Student: The target is an Undibacterium protein of the glyoxalase/bleomycin resistance/extradiol dioxygenase family. What is its site like?

Target sequence: MHQQIFITLPAKDLARTKAFWQALGYGLDPKFSGDNAVSVILGEHIRLMLANEETFMHFSHKVVCDTSQALEVLHALSFDSREHVDALIAKARAAGAVVPDEAEDHGFMYAQGFYDPDGHGWNCCAWSTPADC

Starting 65-residue minibinder: SEPMVFKNEIEQNGAIILALQLWKFELADIEIKSSGEDLAKKEAENEAKKQALLAEIEEDYKASQ

Here is the predicted structure of the unmutated complex.
């Protein structure tokens, strides 16, 4: 059982992507941020590190995926309610995210996704009890 | 800046991971942009920043207990 997750994603323009996550209302962690990497607090045990593309490719010895043409992963974030999902999607849209689809209401679960400025996919999901279906 | 507050060892371990990740990306930038004597100097400075941050994490963890 893992206690924490640390996700690192490349950013084409680190300042732009930093501003995007701030606009969504997420805190930055300046103690673990610098000119080439920014730490974003997604949850108590969930951290996102944004790194400029050049250092990411140097560190990994790999090329970065062209997200204008391809998508390799989708992330999902859990929310306490469908209202919290809608609030985040509204902030993401106002901050310039691509929101390609309408929200999906499956009764037991409510979801809508966005692509961040670097083309990375994020699904926002809220669960409800069977009584709420 | 304000001292870090750690509720438990899990949070301390997380801070250590973040410190090492930050150090790695700063090191990559140094390796891309620098060579020769300048590279060695910047590597040493970056190593010192890492050690200082790790020490701060340890101190703040102790103070949180």
């Amino acid at each position: 059982m893992h206690q924490q997750i640390f996700i690192t994603l490349p950013a084409k323009d680190l300042a732009r992507t930093k501003a995007f996550w701030q606009a969504l209302g997420y805190g930055l962690d300046p103690k673990f941020s610098g000119d080439n990497a920014v730490s974003v607090i997604l949850g108590e045990h969930i951290r996102l590190m944004l790194a400029n593309e050049e250092t990411f490719m140097h560190f990994s010895h790999k090329v970065v995926c062209d997200t204008s043409q391809a998508l390799e992963v989708l992330h999902a974030l859990s929310f306490d309610s469908r209202e919290h999902v809608d609030a985040l999607i509204a902030k993401a849209r106002a901050a310039g995210a691509v929101v390609p689809d309408e929200a999906e209401d499956h009764g037991f679960m409510y979801a809508q996704g966005f692509y961040d400025p670097d083309g990375h996919g994020w699904n926002c999901c809220a669960w409800s009890t069977p009584a709420d279906c | 800046s304000e001292p870090m507050v750690f509720k438990n060892e899990i949070e301390q371990n997380g801070a250590i991971i973040l410190a090492l990740q930050l150090w790695k990306f700063e090191l990559a930038d140094i390796e891309i942009k620098s060579s020769g004597e300048d590279l060695a100097k910047k590597e040493a400075e970056n190593e010192a920043k890492k050690q200082a941050l790790l020490a701060e994490i340890e101190e703040d963890y102790k103070a949180s207990q």

Tutor: The site spans strands, neighboring loops and a helical stretch, mixing aromatic and polar side chains. None of these binders has been made or tested, so all structures and binding effects are predictions.

Student: Does a candidate with N13E and D29G retain, exceed or fall short of the starting design's binding?

Tutor: It is predicted to exceed it, and becomes the current lead. Position 13 has no steady target contact either way. Glycine 29 gives up a hydrogen bond to target N36, but binder Q21 and F25 now meet target M49, and binder E26 meets target G34. The helix may settle differently, though neither swap can be credited alone.

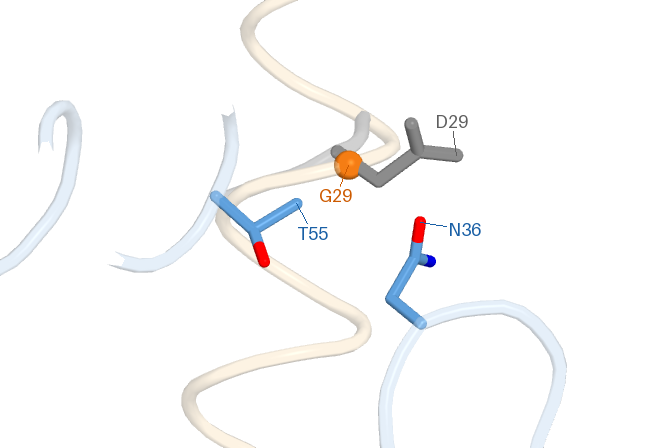
D29G beside target N36 and T55, with the old side chain gray, the new one orange and target residues blue. The close-ups each come from a single predicted structure, whose polar contacts are dashed; the text counts only contacts that most of the models share.

Student: What happens to binding with I10V?

Tutor: Predicted binding stays level, so I10 remains. Both residues rest against target Q3 and Q4 and make a backbone hydrogen bond to Q4, suggesting that isoleucine's extra carbon adds little.

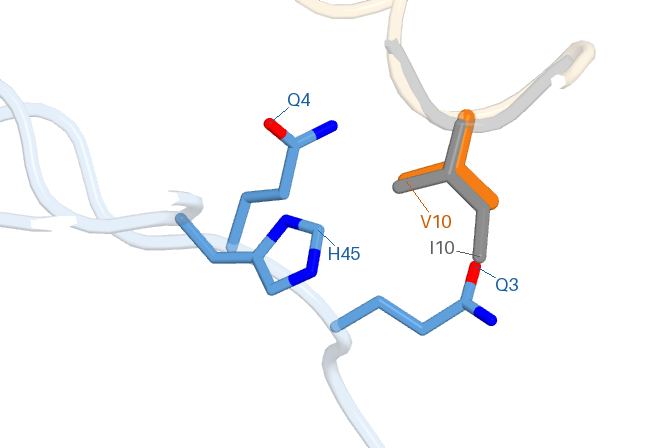
I10V near target Q3, Q4 and H45.

Student: Do M4Q and E56S make a better or a worse binder?

Tutor: A worse one, by prediction, and both are dropped. Glutamine loses methionine's packing against target K31 and F32, while serine loses the salt bridge to that lysine. Binder D60 forms a replacement bridge, apparently without making up the losses.

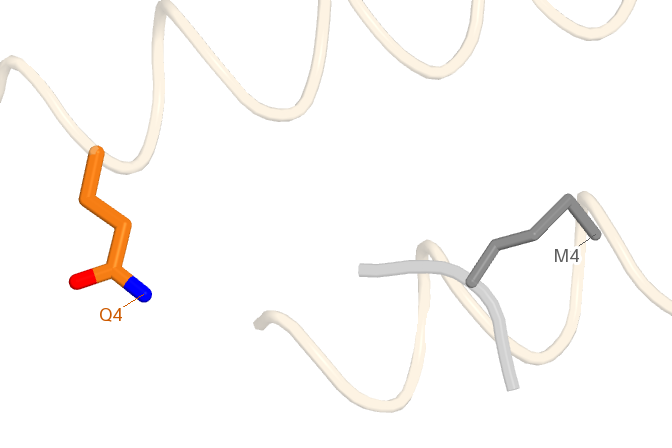
M4Q, with the old binder laid onto the new pose and no target residue close enough to draw.

Student: How does a candidate with E31K and E56D compare with the current lead?

Tutor: Its computed binding falls short. The new lysine loses glutamate's hydrogen bond to target H58. Aspartate 56 keeps the negative charge but loses the bridge to target K31, perhaps because it is shorter. Either loss could matter.

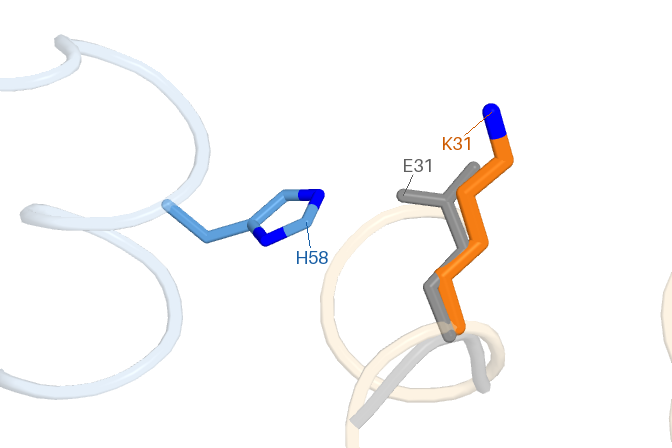
E31K beside target H58.

Student: What happens when the binder carries I10M and Q21I?

Tutor: Predicted binding deteriorates sharply. In the current lead, I10 touches target Q3 and Q4, and Q21 touches target M49. This candidate cannot be placed reliably on the target, so no new contacts explain the drop.

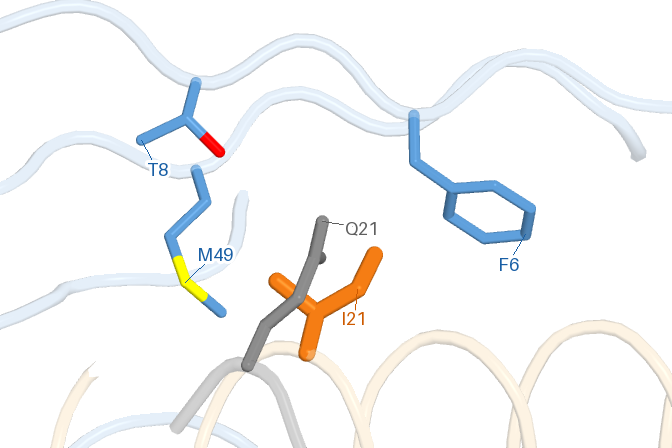
Q21I laid onto the earlier design's pose, near target F6, T8 and M49.

Student: Is the binder better or worse with G14R?

Tutor: Better, as modelled, and this becomes the current lead. Glycine only grazes target Q4 and F6. Arginine lies against both and against target R47, and hydrogen-bonds to the backbone of target E44. Filling that space seems to outweigh having a positive charge near R47.

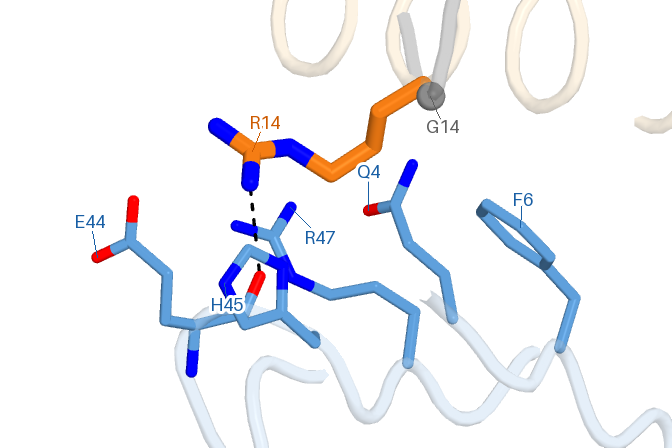
G14R among target Q4, F6, E44, H45 and R47.

Student: Does Q12K retain, exceed or fall short of that binding?

Tutor: It is expected to retain it, and the current lead stands. Neither side chain steadily touches the target, which may be why the added charge matters little.

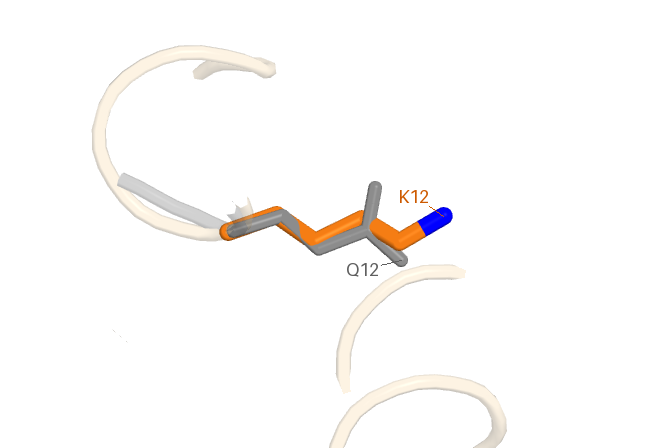
Q12K, with no target residue close enough to draw.

Student: What do W23Y and K24H do to binding?

Tutor: Predicted binding improves, and both swaps join the current lead. Position 23 has no lasting target contact before or after, and histidine 24 rests on target F59, as lysine does. A ring may suit that aromatic neighbor, but the contacts neither explain the gain nor separate the swaps.

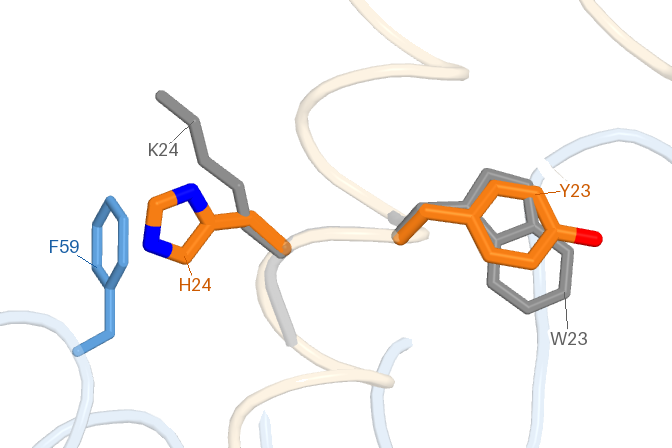
K24H and W23Y, shown with target F59.

Student: Would A19E with Q21L give a better or a worse binder?

Tutor: A far worse one, the predictions say. Binder A19 and Q21 ordinarily touch target F32 and M49, respectively, but this candidate has no trustworthy placement. Burying a charge against phenylalanine could be costly, as could replacing the glutamine.

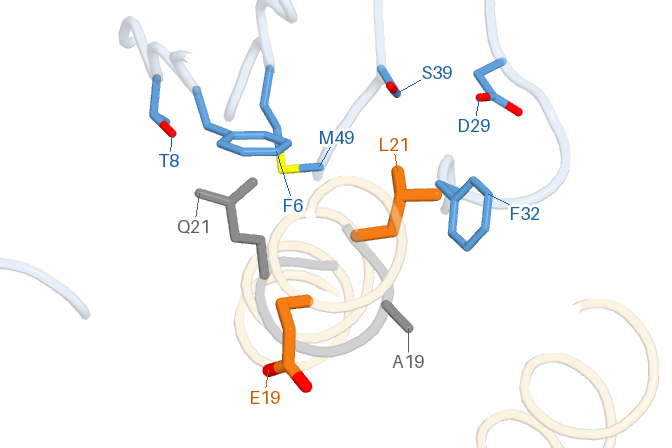
Q21L and A19E laid onto the earlier design's pose, with target residues including F32 and M49.

Student: Where does a candidate with I17V and E26A stand against the current lead?

Tutor: Its modelled binding falls far short. Valine keeps isoleucine's contact with target F6. Alanine loses glutamate's packing along target G34 to N36 and its hydrogen bonds to D35 and N36, while binder A28 and I32 come away from target T55. Losing that polar anchor is the likelier cause, though I17V may contribute.

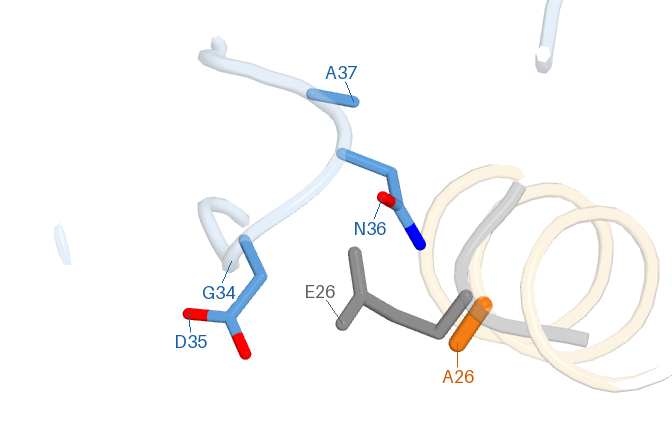
E26A beside target G34, D35, N36 and A37.

Student: How does binding respond to E31P?

Tutor: It is predicted to deteriorate, so E31 stays. Proline touches target H58 but loses the hydrogen bond, and contacts with target M49 and T55 are lost elsewhere. Lacking a backbone NH, proline may also distort the helix.

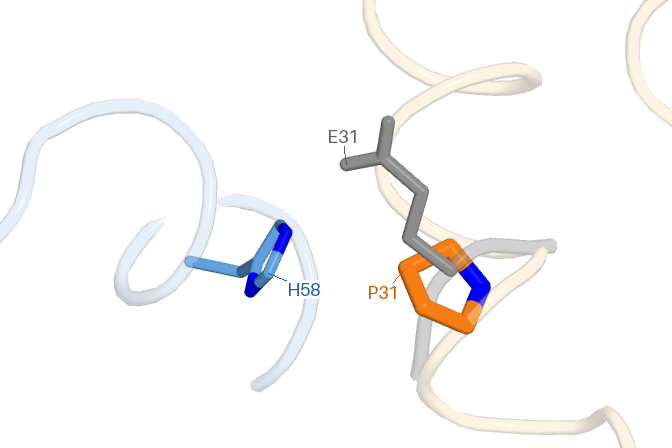
E31P next to target H58.

Student: Is a binder with Q21V and H24K better or worse?

Tutor: Much worse, by prediction. Binder Q21 and H24 ordinarily meet target M49 and F59, but this candidate's arrangement is too uncertain to read. Earlier leads tolerate lysine at 24, so suspicion falls on Q21V. Valine lacks glutamine's reach and polar tip, and is less suited to helices.

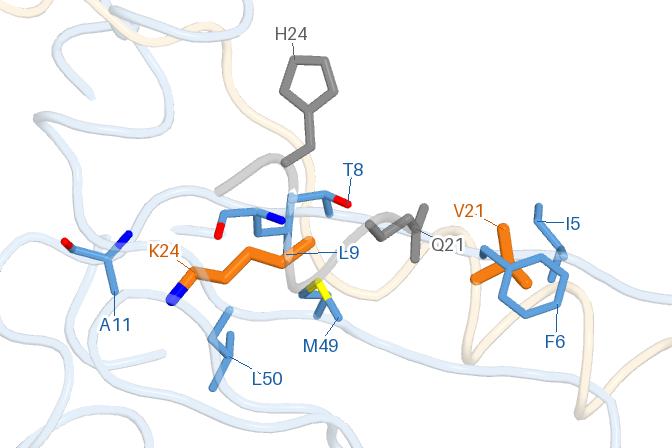
Q21V and H24K laid onto the earlier design's pose, with target residues including F6, T8 and M49.

Student: Does E2G match, beat or trail the current lead?

Tutor: It matches it in computed binding and is not adopted. Glutamate and glycine both merely brush target K31, so this loop position seems to contribute little.

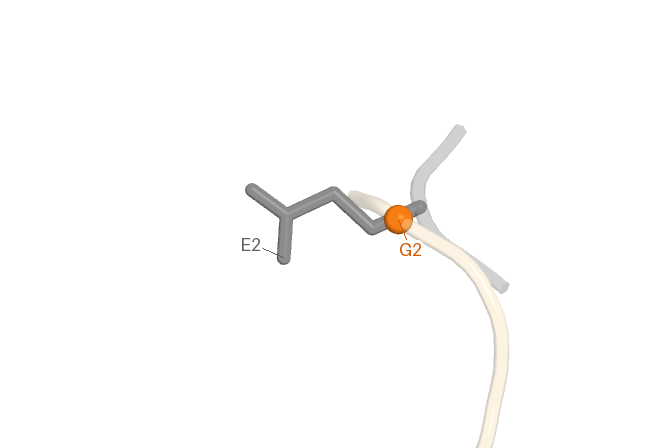
E2G, with no target residue near enough to show.

Student: What happens to binding with F25I?

Tutor: It is expected to stay level, and F25 remains. Phenylalanine contacts target T8, A37, M49, A51, T55, F56 and F59. Isoleucine loses T8, T55 and F56 but adds target N36, while binder A28 reaches target F59. A smaller hydrophobic side chain apparently covers enough of this patch.

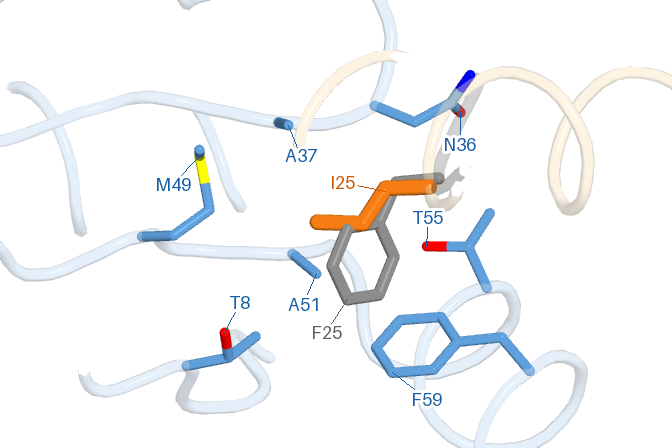
F25I among target T8, N36, A37, M49, A51, T55 and F59.

Student: Does M4Y make the binder better or worse?

Tutor: Far worse, as modelled. Methionine lies against target K31. Tyrosine keeps that contact, touches target F32 and hydrogen-bonds to target D29. These contacts do not explain the decline, a reminder that added contacts need not mean a better design.

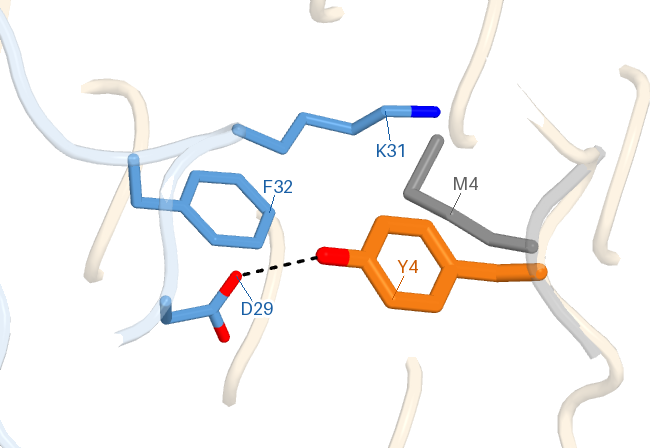
M4Y near target D29, K31 and F32.

Student: How does a candidate with L22I and E26A compare?

Tutor: Its predicted binding falls far short. In the current lead, L22 sits against target F32 and S33, and E26 grips the adjoining loop. No dependable pose emerges for this candidate. Both candidates containing E26A fare badly, implicating it without isolating it.

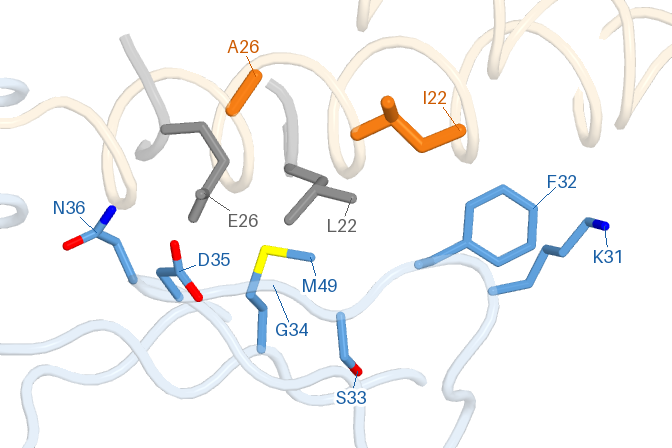
E26A and L22I laid onto the earlier design's pose, with target K31 through N36 and M49.

Student: Which design is best overall?

Tutor: The one carrying N13E, G14R, W23Y, K24H and D29G. It is predicted to bind far better than the start, with a confidently modelled interface.

Final sequence: SEPMVFKNEIEQERAIILALQLYHFELAGIEIKSSGEDLAKKEAENEAKKQALLAEIEEDYKASQ

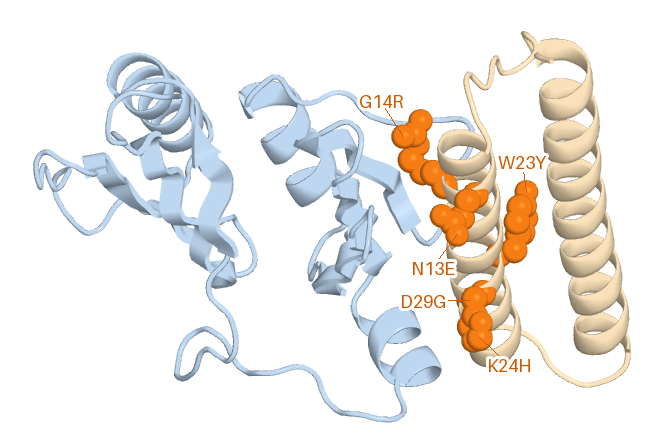
The final complex, with the target pale blue, the binder pale orange and side chains that differ from the start as orange spheres.

Student: What does this target want from a binder?

Tutor: The predictions favor a helix with a hydrophobic face. Binder I17 and L18 cover target F6, while binder A15, L18, A19 and L22 surround target F32, helped by L53 and I57 from the second helix. Position 25 takes phenylalanine or isoleucine, and position 10 isoleucine or valine.

Around that face, they favor polar side chains with reach, most clearly arginine at 14, which meets the backbone of target E44. Mostly paired swaps also support glutamine at 21 against target M49, and glutamates at 26, 31 and 56 for the target's D35–N36 loop, H58 and K31, respectively. Binder Y23 with H24, and E13 with G29, are favored as pairs.

They argue for keeping methionine at 4, and against tyrosine there or proline at 31. With less certainty about the individual swaps, they also discourage aliphatic residues at 21, alanine at 26 and shorter side chains at 56.